Designing a minibinder against a Shewanella peptidyl-prolyl isomerase

The target is a peptidyl-prolyl cis-trans isomerase from Shewanella, possibly one domain of the full protein. Its binding site consists mostly of strands and loops, and the binder is an 80-residue miniprotein.

Target sequence: MKPYLSAMALLGLTACGGSDSSDTAPVEPTTPDMVISQCYNFETTMGDFVVGIDNVNMPITSENFSRYVDEGFYNNTIFHRIVNNFVNQGGGFSADLDKKATHGPIKNESSVGLKNEYGTIAMARTQVLDSATSQFFINISDNDDLDYPNQGGYAVFGKVVAGMEVVDMMNAVNTTNKTFKDGFIYSNVPVENIVVTQVSDISCPD

Starting binder: DLEEIIKEAKKLVEEYIEKVKKAKTYEDKKKVLLEMLDELWEKYNLESEVELKEDGELTILVGLPNQMNQYFIKIEVQVN

Structure prediction before any mutation:
Amino acid sequence: MKPYLSAMALLGLTACGGSDSSDTAPVEPTTPDMVISQCYNFETTMGDFVVGIDNVNMPITSENFSRYVDEGFYNNTIFHRIVNNFVNQGGGFSADLDKKATHGPIKNESSVGLKNEYGTIAMARTQVLDSATSQFFINISDNDDLDYPNQGGYAVFGKVVAGMEVVDMMNAVNTTNKTFKDGFIYSNVPVENIVVTQVSDISCPD
Amino acid sequence: DLEEIIKEAKKLVEEYIEKVKKAKTYEDKKKVLLEMLDELWEKYNLESEVELKEDGELTILVGLPNQMNQYFIKIEVQVN
């Protein structure tokens, strides 16, 4: 009669280990580490900064952004919405306050779990989750309320890797209400346009 | 108190809608709406997005400036 109790005792003790507190804990998956895989220099009327994007974790979002860069779409666009200690938002309007025609919207990848931390770049959208096109924002604070699943999440796809001081200076400009050519009147518009003169693919800085 | 700010802002927006209806031209209506956005900001620190189409369709969205796409006022109205 072979005692199977040795295997049972191992299962019992290792199953206490196999059902340790980590098996029963309501712990969410960890946030993936951002992988900076491509970099872009933003030349602006307030100075230059560099954004690194993550096409490993955020393939749909990053390909969409890269497509707009490759087309020269962001050249002569403005940061049209600046909210102090919150975001710098741009990528949708030309310097003459005209809304630029975009490609179709993309899927919201925010459930991947990259966080809206200070210095990250994310896609702007409407209240429709899969409505992002060209507009993006840079987080000026840790904006936890934008992280999935809150509001359905805002998809972070990269971060500022150089020149964050330029981005911080942008956030401090005076703003006003302005009428745009798309028929809208917007709040929080820089009094003097912050113009992106060029976005170009560069080697990521060390 | 946010609830009181929302109530006051809604009243202000409704008063401005009546002013917009009385304004004679598309450009005059836009000037009235610019005044509304200014007053919402100055009195209540509220961010606004306003669309006025040439055919008189008016959309007004009002929310807190530190939020994305969170509106507690959303009005669609004909003003011609």

Nothing here is measured in the laboratory: structures and binding effects alike are computed predictions.

At the start, the binder's second helix lies against target N177 and I185. Its first strand runs along target residues 183 to 188, and its loop from P65 to Q70 reaches a patch that includes target R81, F86, F137 and Y154. Each mutant is built on, and compared with, the best design so far, called the template.

The D38V mutant is predicted to bind far less avidly than the template. Binder D38, in the second helix, hydrogen bonds to target N177. A valine side chain cannot make that bond and is less suited to a helix, so either could matter. The mutant has no reliable pose from which to judge.

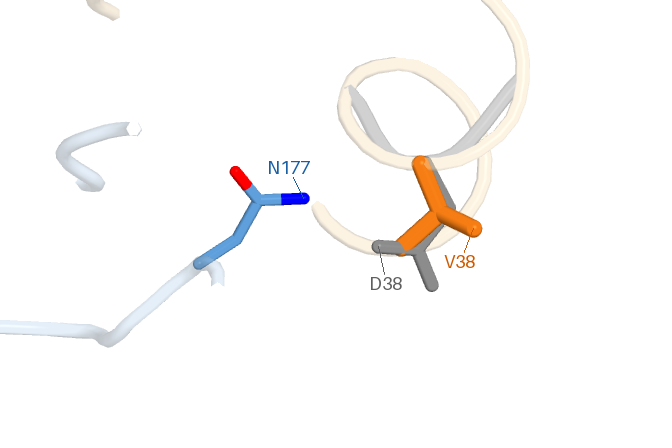
D38V laid onto the earlier design's pose near target N177, with the old side chain gray, the new one orange and target residues blue. The close-ups each come from a single predicted structure, whose polar contacts are dashed; the text follows the consensus of the predictions, so the two can differ.

The binder carrying E51N is expected to roughly match the template. Position 51, in the first strand, rests against target F184 as either glutamate or asparagine, so the negative charge appears dispensable. The template stays.

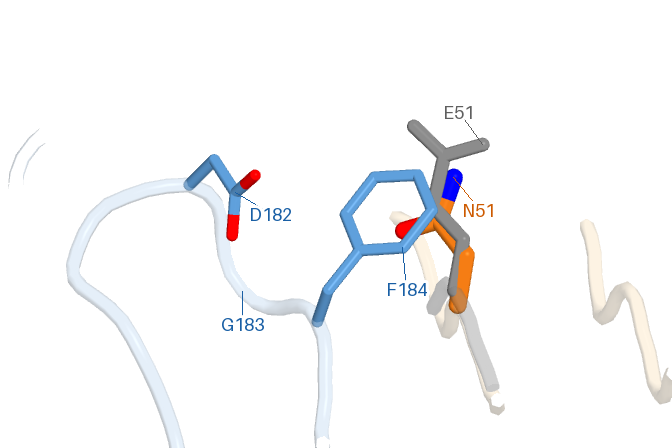
E51N beside target D182, G183 and F184.

With Y71F, the binder is predicted to hold the target more loosely. Binder Y71 sits in the loop and only grazes target Q127. The edit removes just a hydroxyl, yet the mutant cannot be placed with confidence, and so faint a contact does not explain the loss.

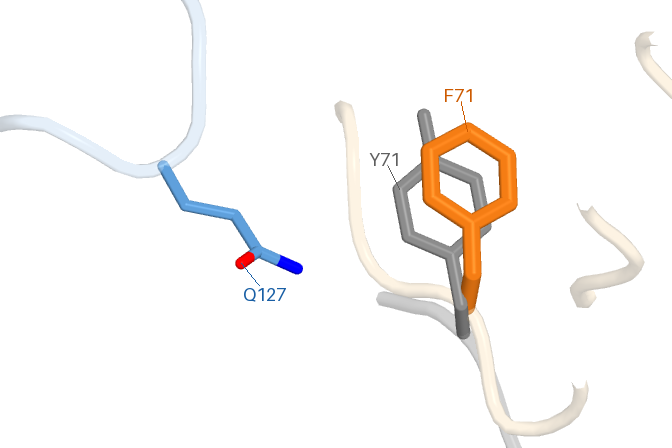
Y71F near target Q127.

The D38P+S48V+E49I mutant's modelled grip is looser than the template's. Before the edits, binder D38 bonds to target N177, S48 pairs its backbone with target S187, and E49 leans on target Y186. Afterward, the pose is uncertain. Proline tends to disrupt helices and cannot replace the bond to N177, but the strand edits may share the responsibility.

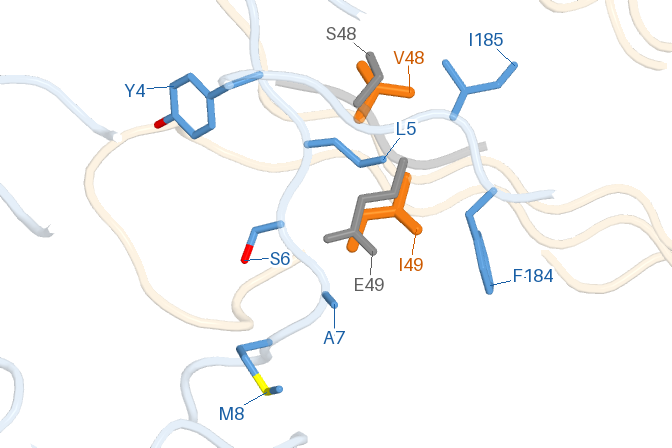
S48V and E49I, drawn with target residues 4 to 8, F184 and I185.

The L34M+S48A+V50I mutant is expected to bind about as well as the template. In the helix, M34 keeps target I185 and trades N177 for K178 and T179. In the strand, A48 retains a hydrogen bond to target S187 but loses the backbone pairing, while I50 stays paired with target I185 and also nestles against it. Gains and losses may cancel, and none of the edits is kept.

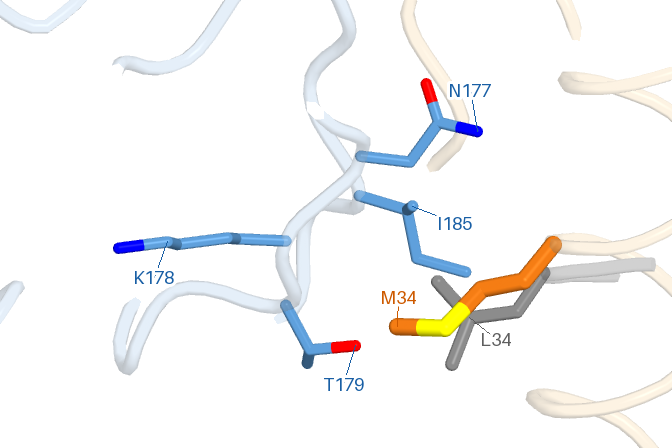
L34M among target N177, K178, T179 and I185.

The binder carrying Y26L+L37I+L52I falls far short of the template in predicted binding. In the template's helix, Y26 brushes target G183 and L37 lies against target N177 and I185, while strand residue L52 pairs with the G183 backbone. No dependable pose emerges for the mutant. Isoleucine branches closer to the backbone than leucine and may fit poorly, but the three effects cannot be separated.

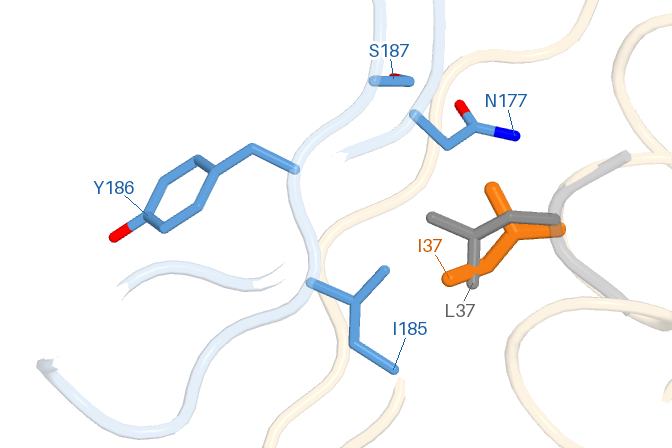
L37I near target N177, I185, Y186 and S187.

With E51L, the binder is predicted to hold the target more tightly. Leucine keeps the contact with target F184 and adds one with G183. Since asparagine made little difference here, the gain probably comes from setting a nonpolar side chain beside the aromatic ring, rather than from removing a charge. This mutant becomes the template.

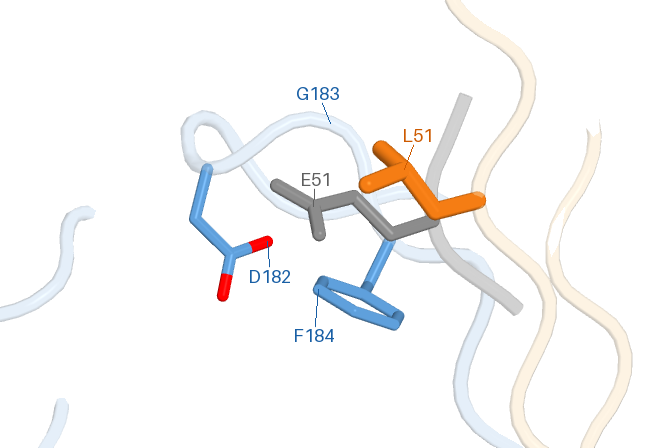
E51L beside target D182, G183 and F184.

The L37M+Q67K+I75A mutant's computed grip is much tighter than the template's. Helix residue M37 touches target N177 and I185, as leucine did. In the loop, K67 keeps the backbone hydrogen bond to target R81 and adds a salt bridge to target D145. Position 75, in the third strand, has no lasting target contact before or after. The new charge pair is an appealing explanation, but no mutant tests it alone. All three edits are carried forward.

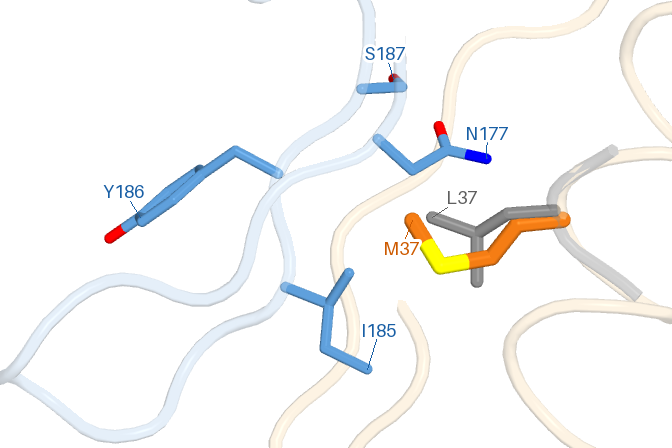
L37M near target N177, I185, Y186 and S187.

The E47D mutant is predicted to bind less avidly than the template. Binder E47, in the first strand, lies along target R81, forms a salt bridge with it and hydrogen bonds to target N188. Aspartate, one carbon shorter, keeps only the N188 bond. Despite some new contacts elsewhere, binder S48 loses its backbone pairing with S187, E49 leaves Y186 and P65 loses its bond to R81. Side-chain length seems to matter here.

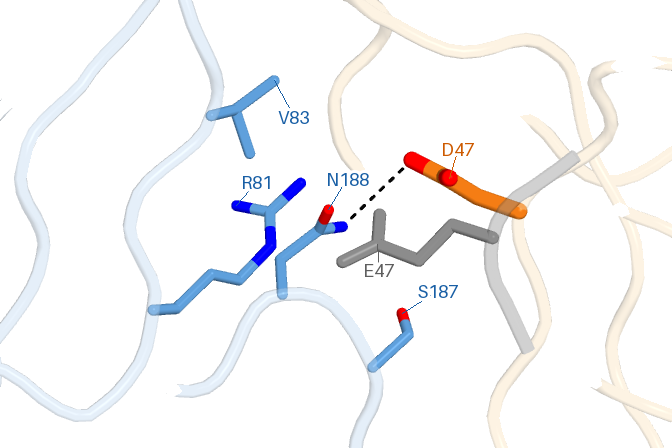
E47D among target R81, V83, S187 and N188.

The binder carrying N66K is predicted to outperform the template. This loop position rests on target F86 both before and after, and lysine's long hydrocarbon stem may suit the ring better. Elsewhere, binder M37 gains target Y186, P65 gains V83 and the M68 backbone bonds to Q151, while M68 leaves L146 and Q70 no longer presses against Q151. The benefit could therefore be partly indirect. N66K joins the template.

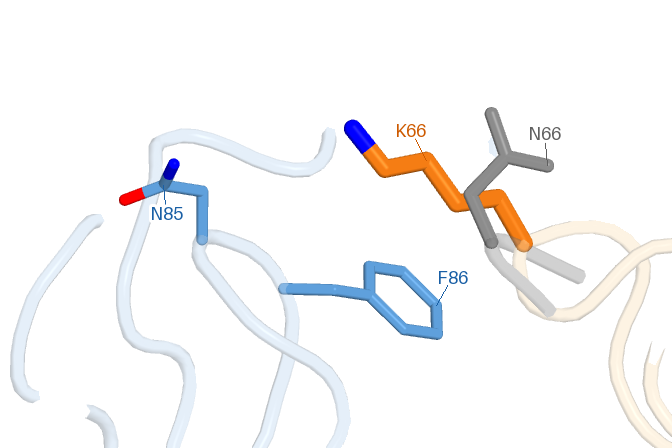
N66K beside target N85 and F86.

With L34K+E47D+M68F, the binder is expected to hold the target far more loosely. Helix residue K34 stays against target I185 and adds a backbone hydrogen bond to N177. D47 keeps the R81 salt bridge and N188 bond and adds a bond to S187, but no longer lies along R81. In the loop, F68 keeps target F86, F137 and Y154 and gains V87, but loses the backbone bonds to Q151 and Y154. Those losses may outweigh the gains, though this mutant cannot apportion the effect.

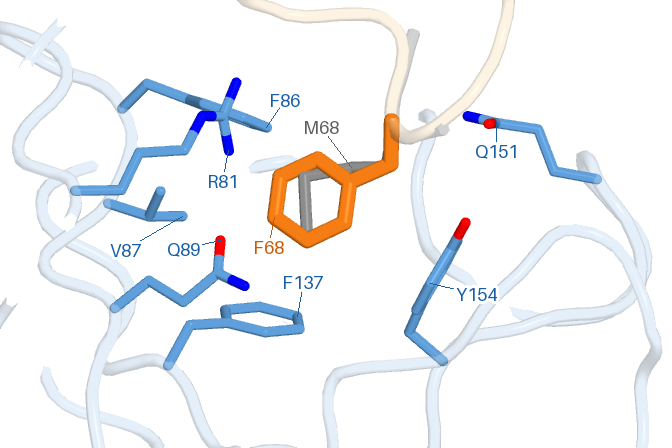
M68F among target R81, F86, V87, Q89, F137, Q151 and Y154.

With M68F alone, the modelled grip is looser than the template's. The ring reaches target V87 and L146 as well as methionine's aromatic partners, but the backbone bonds to Q151 and Y154 again disappear, and binder E47 loses its close fit against R81. Flexible methionine probably fills this pocket while leaving the loop free to make hydrogen bonds, which a rigid ring may prevent.

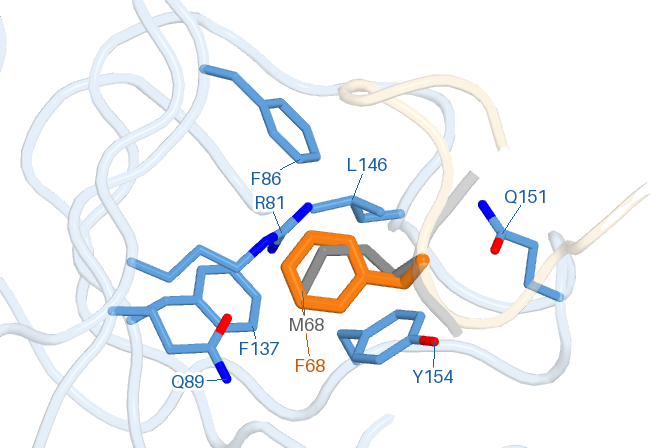
M68F among target R81, F86, Q89, F137, L146, Q151 and Y154.

The E47D mutant, now built on the template containing K66, is expected to bind far less avidly than that template. This time both the R81 salt bridge and the N188 bond survive. The loop gains contacts with target L146, Y154 and Q151, although the M68 backbone loses its bond to Q151. Every D47 mutant lacks the snug fit along R81, which suggests that glutamate's length counts as well as its charge. The contacts do not account for the size of this drop.

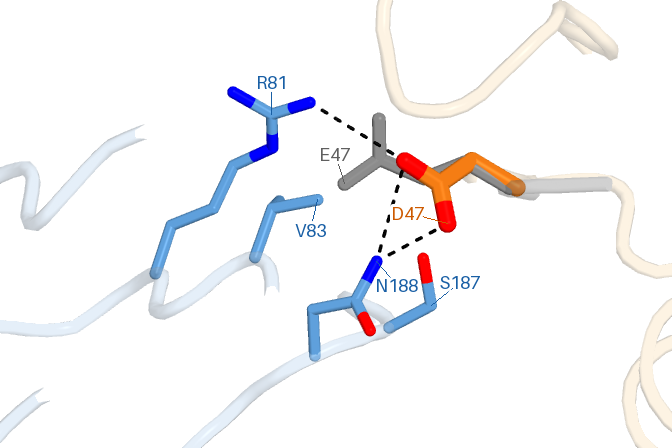
E47D with target R81, V83, S187 and N188.

The binder carrying K30L+L34K+G63E underperforms the template in predicted binding. In the helix, K30 skims target T179 and I185 whereas L30 skims only I185, and K34 keeps leucine's contact with I185. In the second strand, G63 has no stable target contact, while E63 just reaches R81. Binder M68 gains L146, but E47 loses its fit along R81 and its bond to N188, and P65 loses its bond to R81. The new glutamate may disturb that network, though it is never tested alone.

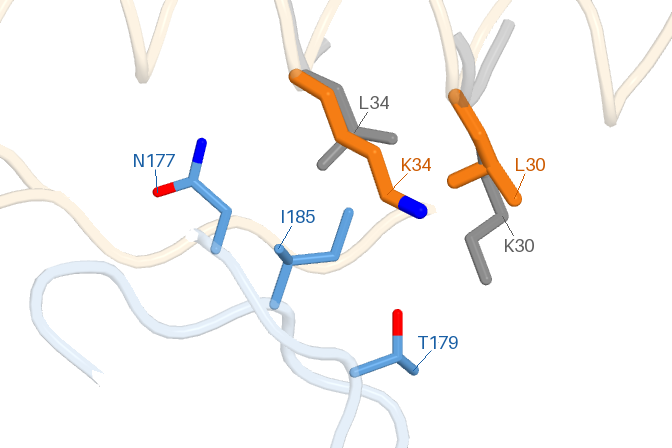
L34K and K30L near target N177, T179 and I185.

With E47Q+E49D+Y71W, the binder is predicted to hold the target more loosely. Q47 offers only a hydrogen bond to target R81, giving up the salt bridge, the close fit and the N188 bond. D49 stays against target F184 and Y186 and adds a bond to the S187 backbone. W71 grazes target Q127, where tyrosine in this template has no persistent contact. Binder M68 gains L146, but M37, W41 and P65 lose Y186, N188 and V83, respectively. Neutralizing position 47 is a plausible cause, although the other edits may contribute.

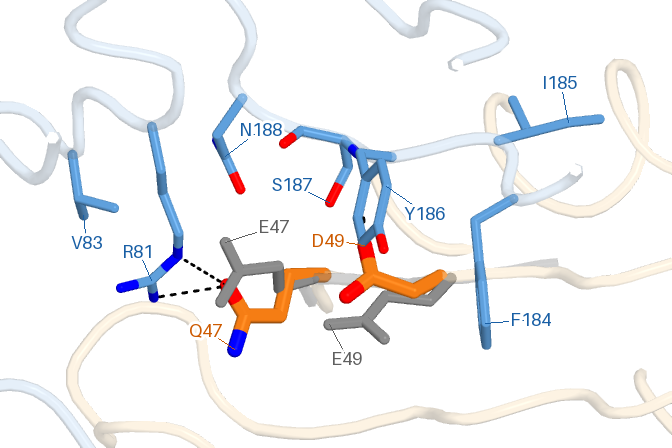
E47Q and E49D with target R81, V83 and residues 184 to 188.

The best design overall carries L37M+E51L+N66K+Q67K+I75A. It is predicted to bind far better than the starting binder, with a confidently modelled interface.

Final binder: DLEEIIKEAKKLVEEYIEKVKKAKTYEDKKKVLLEMMDELWEKYNLESEVLLKEDGELTILVGLPKKMNQYFIKAEVQVN

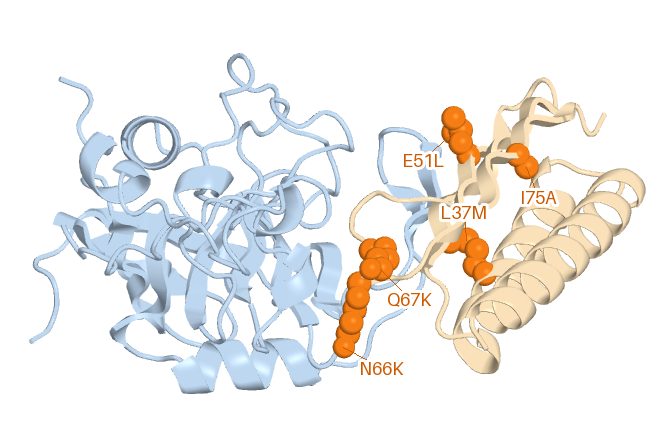
The final complex, with the target pale blue, the binder pale orange and side chains that differ from the start as orange spheres.

The predictions favor a binder that engages this target with a helix, a strand and a loop together. The helix carries nonpolar side chains at 34 and 37 against target I185, and an aspartate at 38 to bond with N177. The strand pairs through positions 48 and 50 with target S187 and I185, with a long acidic side chain at 47 for R81 and N188, and a nonpolar one at 51 for F184. In the loop, the predictions favor lysine at 66 against target F86 and flexible methionine at 68 among F86, F137 and Y154. Lysine at 67 complements target D145, though its own contribution is untested. The edits to avoid are shortening E47, replacing D38 with valine, and putting phenylalanine at 68 or 71. Neutralizing E47 and combining isoleucines at 37 and 52 are also suspect, but appear only alongside other edits.